# Side-chain changes in a nanobody against a HicB-like antitoxin

The site on this target, a HicB-like antitoxin domain protein from Bacteroidales, poses a mixed chemical problem. Its strands present tyrosines and a methionine among small glycine and alanine residues, with acidic side chains nearby. A binder has to cover this uneven, partly nonpolar surface while accommodating its charges and exposed backbone.

Target sequence: MGTISIIIERADDGTYGAYAENVPGIYGMGRTAAEVKQSIRDAIDTVKESLDTPPPAVLLGDYELAFHYATAEIYS

Starting nanobody (VHH), 121 residues: QLQLVESGGGLVQPGGSLRLSCAASGFTFSLFAMAWVRQPHGKGLEYIATILFNGNGKWYSDSVKGRFTISRDNAKNTLYLQMNSLKPEDTAMYYCARLVGFFSEENIEYKGQGTQVTVSS

Predicted complex (target, then binder):
Amino acid sequence: MGTISIIIERADDGTYGAYAENVPGIYGMGRTAAEVKQSIRDAIDTVKESLDTPPPAVLLGDYELAFHYATAEIYS
Amino acid sequence: QLQLVESGGGLVQPGGSLRLSCAASGFTFSLFAMAWVRQPHGKGLEYIATILFNGNGKWYSDSVKGRFTISRDNAKNTLYLQMNSLKPEDTAMYYCARLVGFFSEENIEYKGQGTQVTVSS
């Protein structure tokens, strides 16, 4: 039913981190952009399958991921 | 209600080791990326290590890489920092931080009151 916006950040050593805006528990990390995107998909699966915390409502319906890179300061 | 309480700081000689702990309460610890950040007296915050919610991803700044190890125990709601080969430059207030993202001061949602680490002969 909605779009989940994922912000990708890059550390000075080239490591990527990513998180979902306004969807708690959705984090990823990797050595490449492809790895961090997969890490995000794995995190979503983990959150949807958690027995301790109900999944956020947006994850229960149809959704798509939109990946965005963070500000230029992270690329320096 | 939300609390992050750091402990384990102290005075140590160069080359020494310390282990910092951060007790978290008032939120579902396992859903959040966490960080250790530090602030030398009179200076800005520096990210030193971050860790994903289940411990499967870690990042270290170049200044501590190879000397510090971040870890977490989600069953105990506790974040750790093992600090080895300490240098005078590591002297700072160390804070446990709950994050929305990873590498920017703007990504810190909450941090504790800190624990002082002093490395001095």
């Amino acid at each position: 039913m909605g779009t989940i916006s994922i912000i990708i950040e890059r550390a000075d050593d080239g490591t990527y981190g990513a998180y979902a805006e306004n969807v708690p528990g959705i984090y990823g990390m990797g050595r490449t952009a492809a790895e961090v995107k997969q890490s995000i998909r794995d995190a979503i699966d983990t959150v949807k399958e958690s027995l301790d915390t109900p999944p956020p409502a947006v994850l229960l319906g149809d959704y798509e991921l939109a990946f965005h890179y963070a500000t230029a300061e992270i690329y320096s | 209600q939300l609390q992050l309480v750091e402990s384990g700081g102290g005075l140590v000689q160069p080359g020494g080791s310390l282990r910092l702990s951060c007790a978290a309460s008032g939120f579902t610890f396992s859903l959040f990326a966490m960080a250790w950040v530090r602030q030398p007296h009179g200076k800005g915050l520096e990210y030193i290590a971050t860790i994903l919610f289940n411990g499967n991803g870690k990042w270290y700044s170049d200044s501590v890489k190879g000397r510090f190890t971040i870890s977490r125990d989600n069953a105990k709601n506790t974040l750790y920092l093992q600090m080895n080969s300490l240098k005078p430059e590591d002297t700072a207030m160390y804070y446990c931080a709950r994050l929305v993202g990873f590498f920017s001061e703007e990504n810190i949602e909450y941090k504790g009151q800190g624990t002082q680490v002093t490395v001095s002969s």

All structures and binding outcomes described here come from computation, and none from experiment. Residues are numbered sequentially along each chain, without an antibody scheme. Each step modifies the reference, meaning the best design so far, and is compared with it.

## Step 1: Leu52→Asp and Val100→Arg

According to the prediction, Leu52→Asp with Val100→Arg makes the binder about as good as before at holding the target. Binder Leu52 rests against target Gly28, whereas the aspartate only grazes target Tyr27. At position 100, arginine lies against target Tyr19 as valine does, plausibly because its long side chain also suits an aromatic face. The changes may each matter little or may offset one another, and neither is kept.

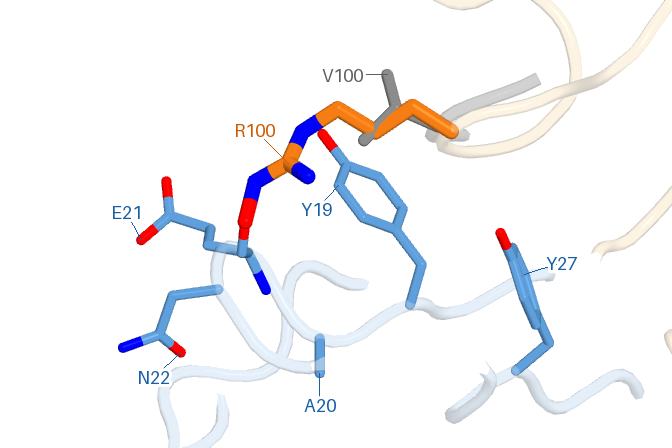
Val100→Arg, with the old side chain in gray, the new one in orange, and target residues including Tyr19, Glu21 and Tyr27 in blue. Throughout, dashed lines are the polar contacts of just the one model drawn; the text follows the consensus of the predictions, so the two can differ.

## Step 2: Phe32→Ile

The computed effect of Phe32→Ile is affinity-reducing. Binder Phe32 makes only marginal contact with target Tyr27, and the variant cannot be placed reliably on the target, so the contacts do not explain the decline. The ring may help to shape its own loop. Phe32 stays.

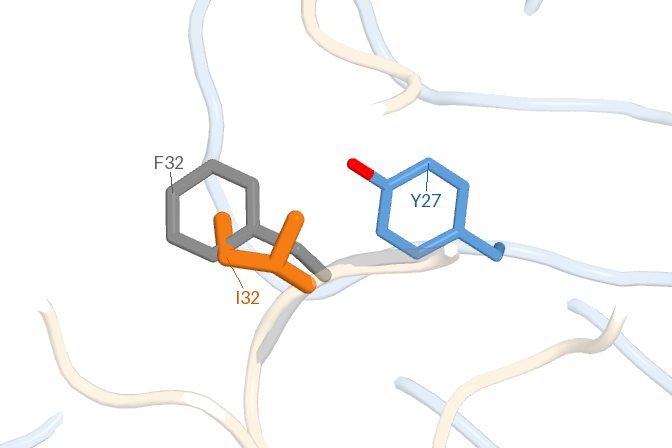
Phe32→Ile beside target Tyr27, with the variant laid onto the earlier design's pose.

## Step 3: Val100→Arg and Asn107→Ser

Under Val100→Arg and Asn107→Ser, the modelled interface becomes neither clearly stronger nor weaker. Arginine again preserves the contact with target Tyr19. Binder Asn107 only brushes target Glu9 and Tyr19, and serine brushes Glu9 alone. Elsewhere, binder Thr50 gains a contact with target Met29, while binder Phe103 loses its contact with target Gly17. These exchanges appear to balance, and the starting design remains the reference.

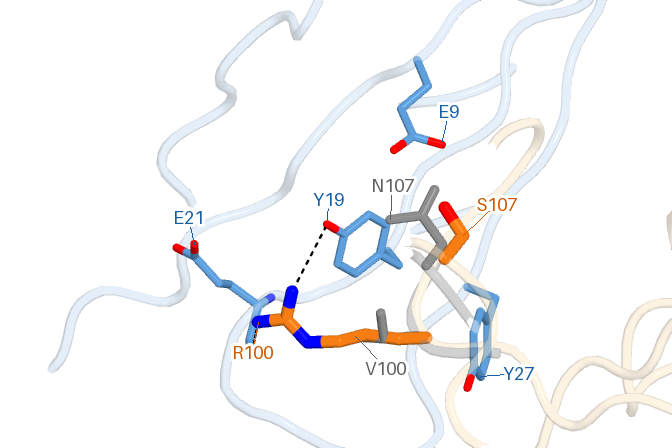
Val100→Arg and Asn107→Ser with target Glu9, Tyr19, Glu21 and Tyr27.

## Step 4: Phe102→Pro

The next change is Phe102→Pro, and the predicted outcome for binding is a decline. Binder Phe102 sits against target Gly17, Ala18, Tyr27 and Met29, and its backbone forms a hydrogen bond with target Glu9. The small glycine and alanine probably leave room for a ring between the larger residues. Proline has neither an aromatic ring nor a backbone NH, so it could lose both interactions, although the variant's binding geometry is too uncertain to show this. The change is dropped.

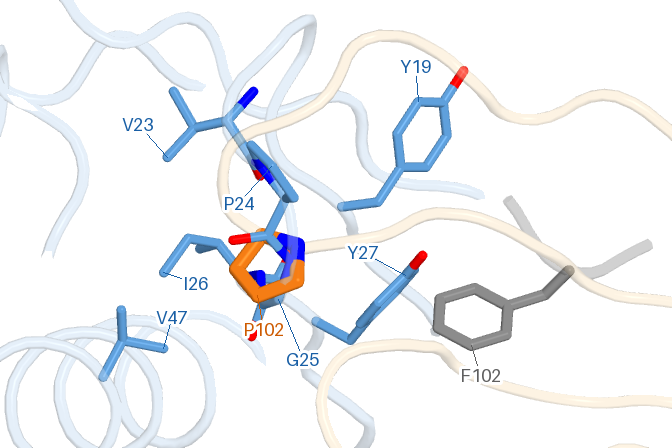
Phe102→Pro laid onto the earlier design's pose, with target residues including Tyr19, Pro24, Gly25 and Tyr27.

## Step 5: Phe102→Tyr

Compared with the reference, Phe102→Tyr is predicted to reduce affinity for the target. Tyrosine retains the ring that meets target Gly17, Ala18, Tyr27 and Met29, yet the variant has no dependable placement. The added hydroxyl may be hard to accommodate in a snug, largely nonpolar space. Phenylalanine is retained.

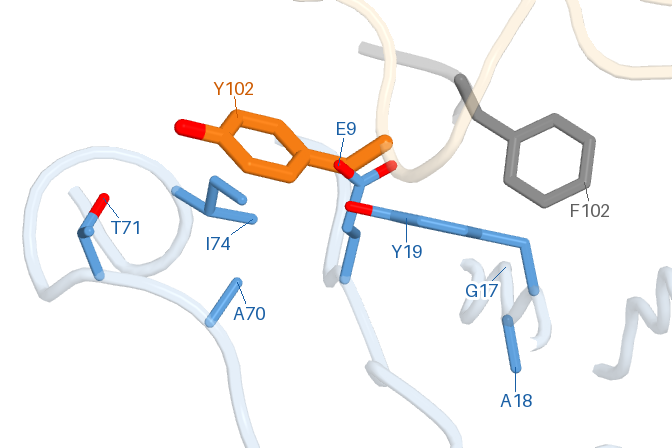
Phe102→Tyr laid onto the earlier design's pose, with target residues including Glu9, Gly17, Ala18 and Tyr19.

## Step 6: Phe53→Pro

According to the structural model, Phe53→Pro greatly increases binding to the target. Binder Phe53 contacts target Tyr27 and Ala43, while proline keeps only Tyr27, so local contact alone does not account for the gain. The compact, rigid proline may steady its loop or remove bulk that hinders the fit elsewhere.

This variant becomes the reference, and several of its other contacts differ from the start. Binder Trp59 forms a hydrogen bond with target Asp13, as does binder Asn107 with target Glu9. Binder Leu31 rests against target Gly25 in place of a backbone hydrogen bond, and binder Val100 now only skims target Tyr19 and Tyr27.

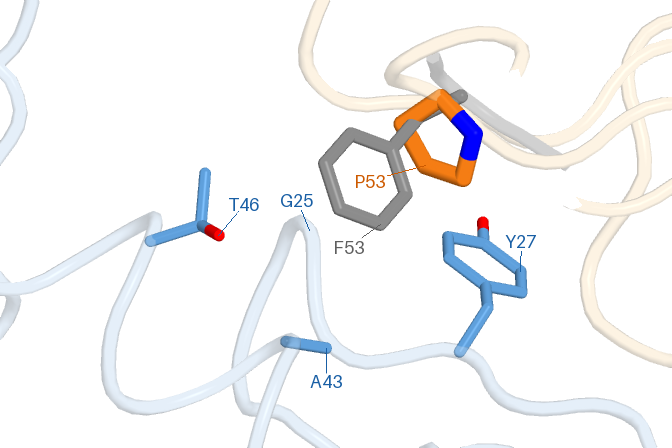
Phe53→Pro with target Gly25, Tyr27, Ala43 and Thr46.

## Step 7: Gly57→Asn and Asn107→Arg

In the prediction, Gly57→Asn with Asn107→Arg makes the binder worse at holding the target. Asn57 lies against target Met29, which the glycine scarcely reaches, and Arg107 replaces the hydrogen bond to target Glu9 with a salt bridge. Both contacts look favorable and leave the result unexplained. Losing glycine's backbone freedom or immobilizing a long arginine could carry a cost, but the pair does not separate these possibilities. Neither change is kept.

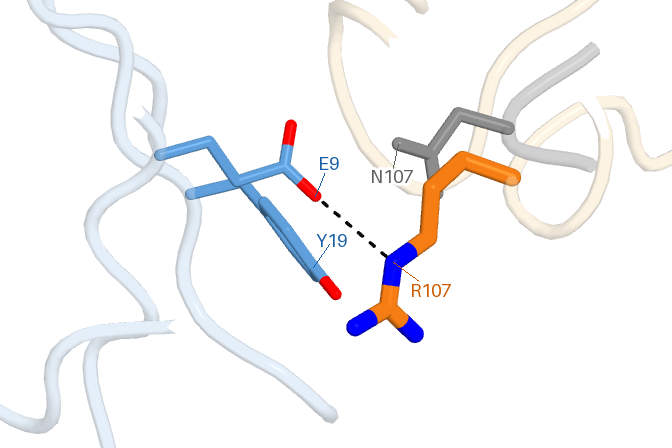
Asn107→Arg with target Glu9 and Tyr19.

## Step 8: Leu31→Asp and Ala33→Leu

Together, Leu31→Asp and Ala33→Leu are modelled as affinity-reducing. Binder Leu31 sits against target Gly25, whereas aspartate makes only glancing contact with Gly25 and Tyr27. Position 33 meets target Tyr27 as either alanine or leucine. The decline could reflect a charge replacing a nonpolar contact, excess bulk beside the tyrosine, or both. The reference is unchanged.

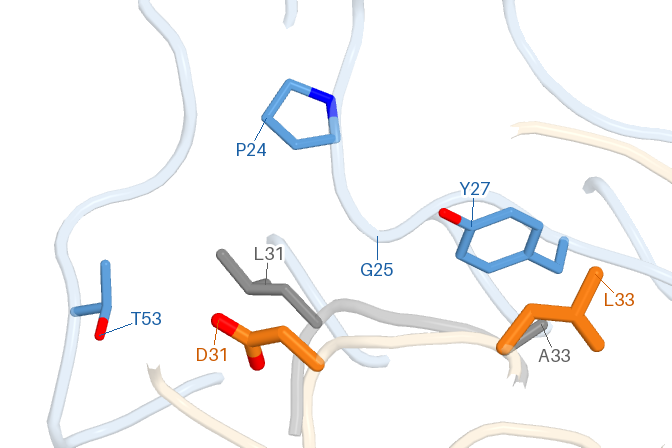
Leu31→Asp and Ala33→Leu with target Pro24, Gly25, Tyr27 and Thr53.

## Step 9: Trp59→Tyr and Asn107→Asp

Under Trp59→Tyr and Asn107→Asp, the interface is expected to become much weaker. Binder Trp59 spans target Ala11, Thr15 and Met29 and forms a hydrogen bond with Asp13, but the smaller tyrosine retains only Met29. Asp107 gives up the hydrogen bond to target Glu9 and puts a negative charge beside that carboxylate. Lost coverage and charge repulsion are both plausible causes, with unknown shares, and both changes are dropped.

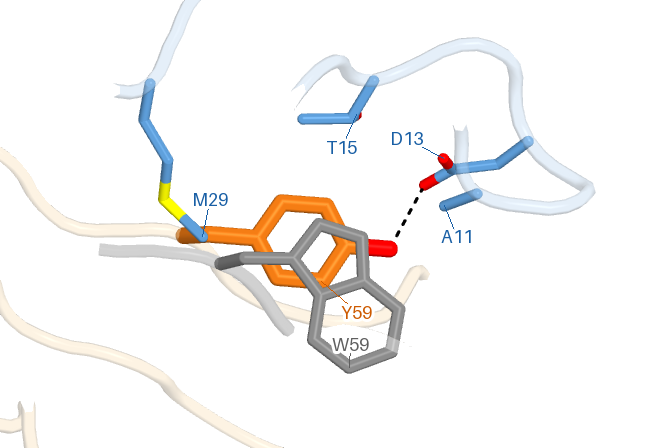
Trp59→Tyr with target Ala11, Asp13, Thr15 and Met29.

## Step 10: Thr28→Phe and Phe102→Tyr

The binder receives Thr28→Phe and Phe102→Tyr, and the computed outcome is a large decline in binding. Binder position 28 has no consistent target contact in either form. Tyr102 keeps the contacts of phenylalanine and adds hydrogen bonds to the backbone of target Ala18 and Gly28. These bonds may not repay the cost of stripping water from the hydroxyl, which would agree with step 5, although an indirect effect of Phe28 cannot be excluded. Neither change is carried forward.

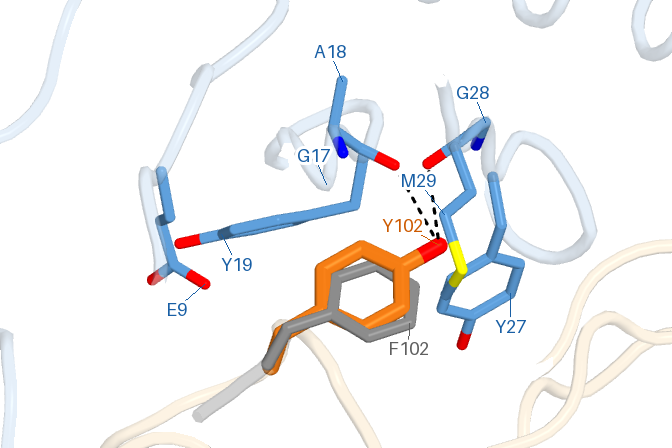
Phe102→Tyr with target residues including Glu9, Ala18, Tyr27, Gly28 and Met29.

## Step 11: Asn107→Ser

Relative to the reference, Asn107→Ser is predicted to reduce affinity. Binder Asn107 forms a hydrogen bond with target Glu9, which the shorter serine hardly reaches here. Loss of that bond is the likely cause. In step 3, where a pair including this change is neutral, the asparagine has no such bond to lose. Asn107 stays.

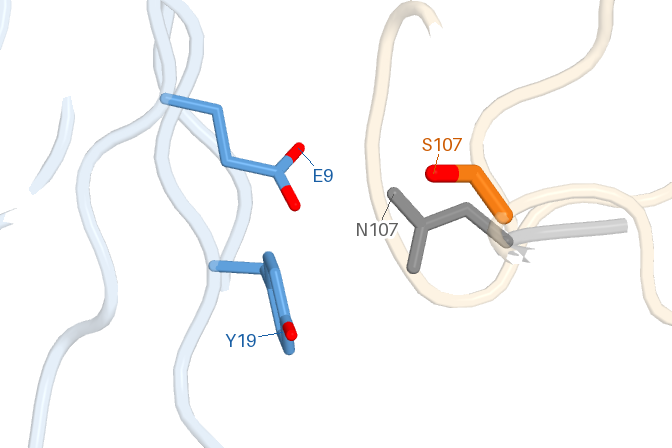
Asn107→Ser with target Glu9 and Tyr19.

## Step 12: Phe32→Glu and Leu99→Glu

The structural model indicates that Phe32→Glu with Leu99→Glu decreases binding. Glu32 gains a hydrogen bond to target Tyr27, which Phe32 only grazes. However, the backbone hydrogen bond from binder Leu99 to the same tyrosine disappears, leaving Glu99 in faint contact. That loss, or the cost of placing carboxylates together near an aromatic surface, may outweigh the new bond. Removing Phe32 may also contribute, as step 2 suggests. The pair is dropped.

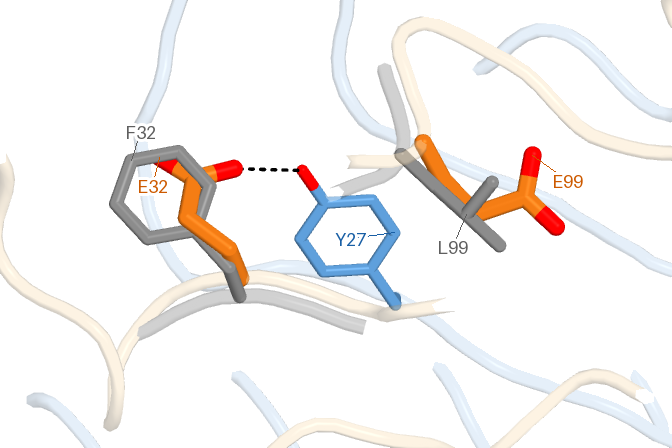
Leu99→Glu and Phe32→Glu with target Tyr27.

## Step 13: Val100→Lys and Asn107→Ser

By prediction, Val100→Lys with Asn107→Ser leaves the binder about equally able to hold the target. Lysine lies against target Tyr19, which valine only skims. In this variant serine does form a hydrogen bond with target Glu9. The retained bond, the fuller tyrosine contact or both may explain the difference from step 11. The reference stays as it is.

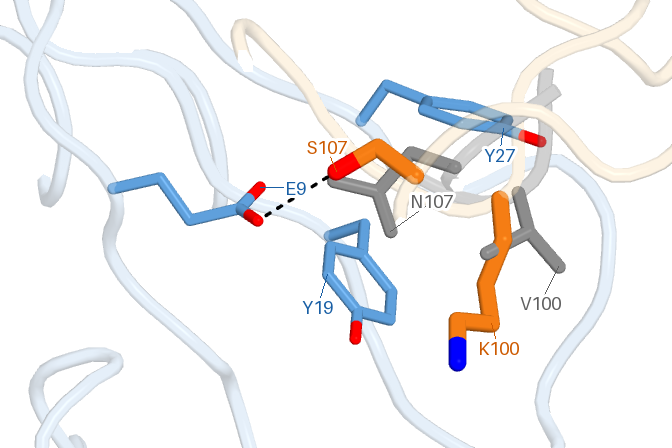
Val100→Lys and Asn107→Ser with target Glu9, Tyr19 and Tyr27.

## Step 14: Asn54→Thr and Phe102→Thr

The predicted effect of Asn54→Thr with Phe102→Thr is strongly affinity-reducing. Binder Asn54 has no persistent target contact, whereas Phe102 lies among target Gly17, Ala18, Tyr27 and Met29. The variant yields no reliable bound arrangement. A small, polar threonine probably cannot fill the space of the ring, in keeping with the sensitivity of position 102, but Thr54 may share responsibility. Neither change is kept.

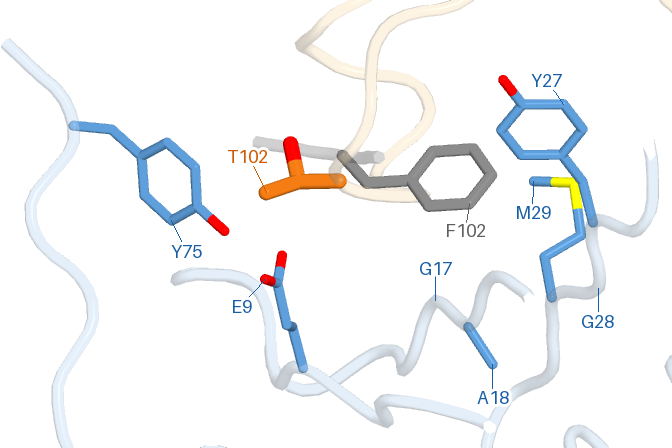
Phe102→Thr with target residues including Glu9, Gly17, Ala18, Tyr27 and Met29.

## Step 15: Gly57→Asp

Under Gly57→Asp, the modelled interface becomes weaker. Binder Gly57 lightly touches target Met29, and aspartate finds no stable partner. Binder Phe102 gains a contact with target Tyr19, so the contacts offer little explanation. Together with step 7, the result suggests that this position may need glycine's small size or backbone flexibility. Gly57 stays.

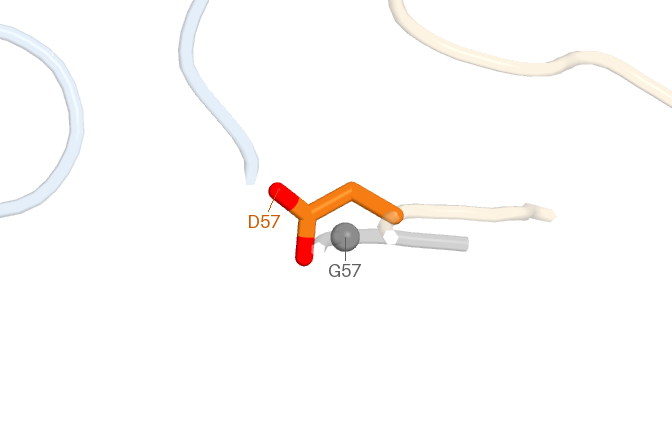
Gly57→Asp, with no target residue close enough to be drawn.

## Step 16: Leu31→Met and Val100→Arg

The changes are Leu31→Met and Val100→Arg, and the predicted outcome for binding is an improvement. At position 31, contact shifts from target Gly25 to Pro24, whose nonpolar ring plausibly suits a flexible methionine. Arg100 rests against target Tyr19 more fully than valine does, while binder Leu52 loses its contact with target Gly28. Arg100 also appears in the neutral pairs of steps 1 and 3, but those lack Pro53, so the gain cannot be assigned to either change alone. Both are carried forward.

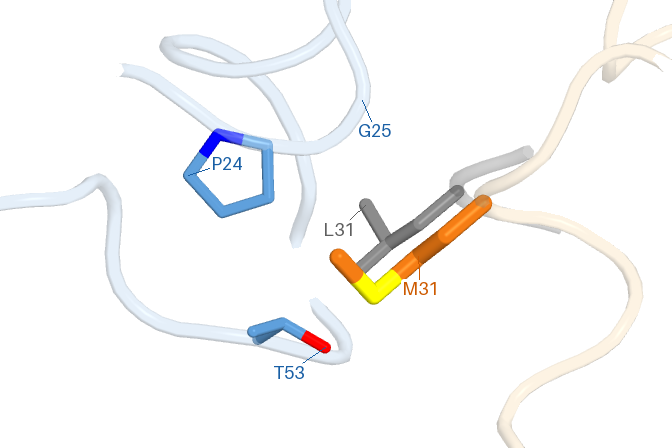
Leu31→Met with target Pro24, Gly25 and Thr53.

## The design with Leu31→Met, Phe53→Pro and Val100→Arg

The best design overall is the variant from step 16. It is predicted to bind far better than the start, with moderate confidence in the modelled interface.

Final sequence: QLQLVESGGGLVQPGGSLRLSCAASGFTFSMFAMAWVRQPHGKGLEYIATILPNGNGKWYSDSVKGRFTISRDNAKNTLYLQMNSLKPEDTAMYYCARLRGFFSEENIEYKGQGTQVTVSS

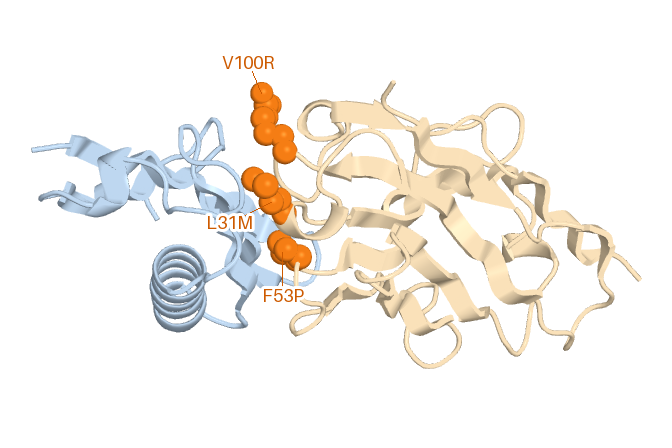
The whole final complex, with the target in pale blue, the binder in pale orange and the side chains that differ from the start as orange spheres.

## What this target wants from a binder

The predictions favor aromatic side chains over the target's strands. Binder Phe102 covers target Gly17, Ala18, Tyr27 and Met29, and binder Trp59 spans target Ala11, Thr15 and Met29 while bonding to Asp13. Binder Phe103, against target Glu9 through Ala11, and binder Lys65, in a salt bridge with target Asp13, also take part, although neither is varied here.

Around target Tyr27, the favored arrangement has compact nonpolar residues at binder positions 33 and 53, with proline at 53 giving the clearest gain, and a backbone hydrogen bond from Leu99. The models also favor a neutral hydrogen-bond donor at 107 that reaches target Glu9, and the combination of Met31 against target Pro24 with Arg100 against target Tyr19.

The predictions argue against replacing binder Phe102, even with tyrosine, and against disturbing Phe32 or Gly57 despite their sparse contacts. Variants with a smaller ring at 59 or a new acid at 31, 32, 57, 99 or 107 also fare worse, though only Asp57 is tested alone. An added hydrogen bond or salt bridge does not by itself signal better predicted binding at this site.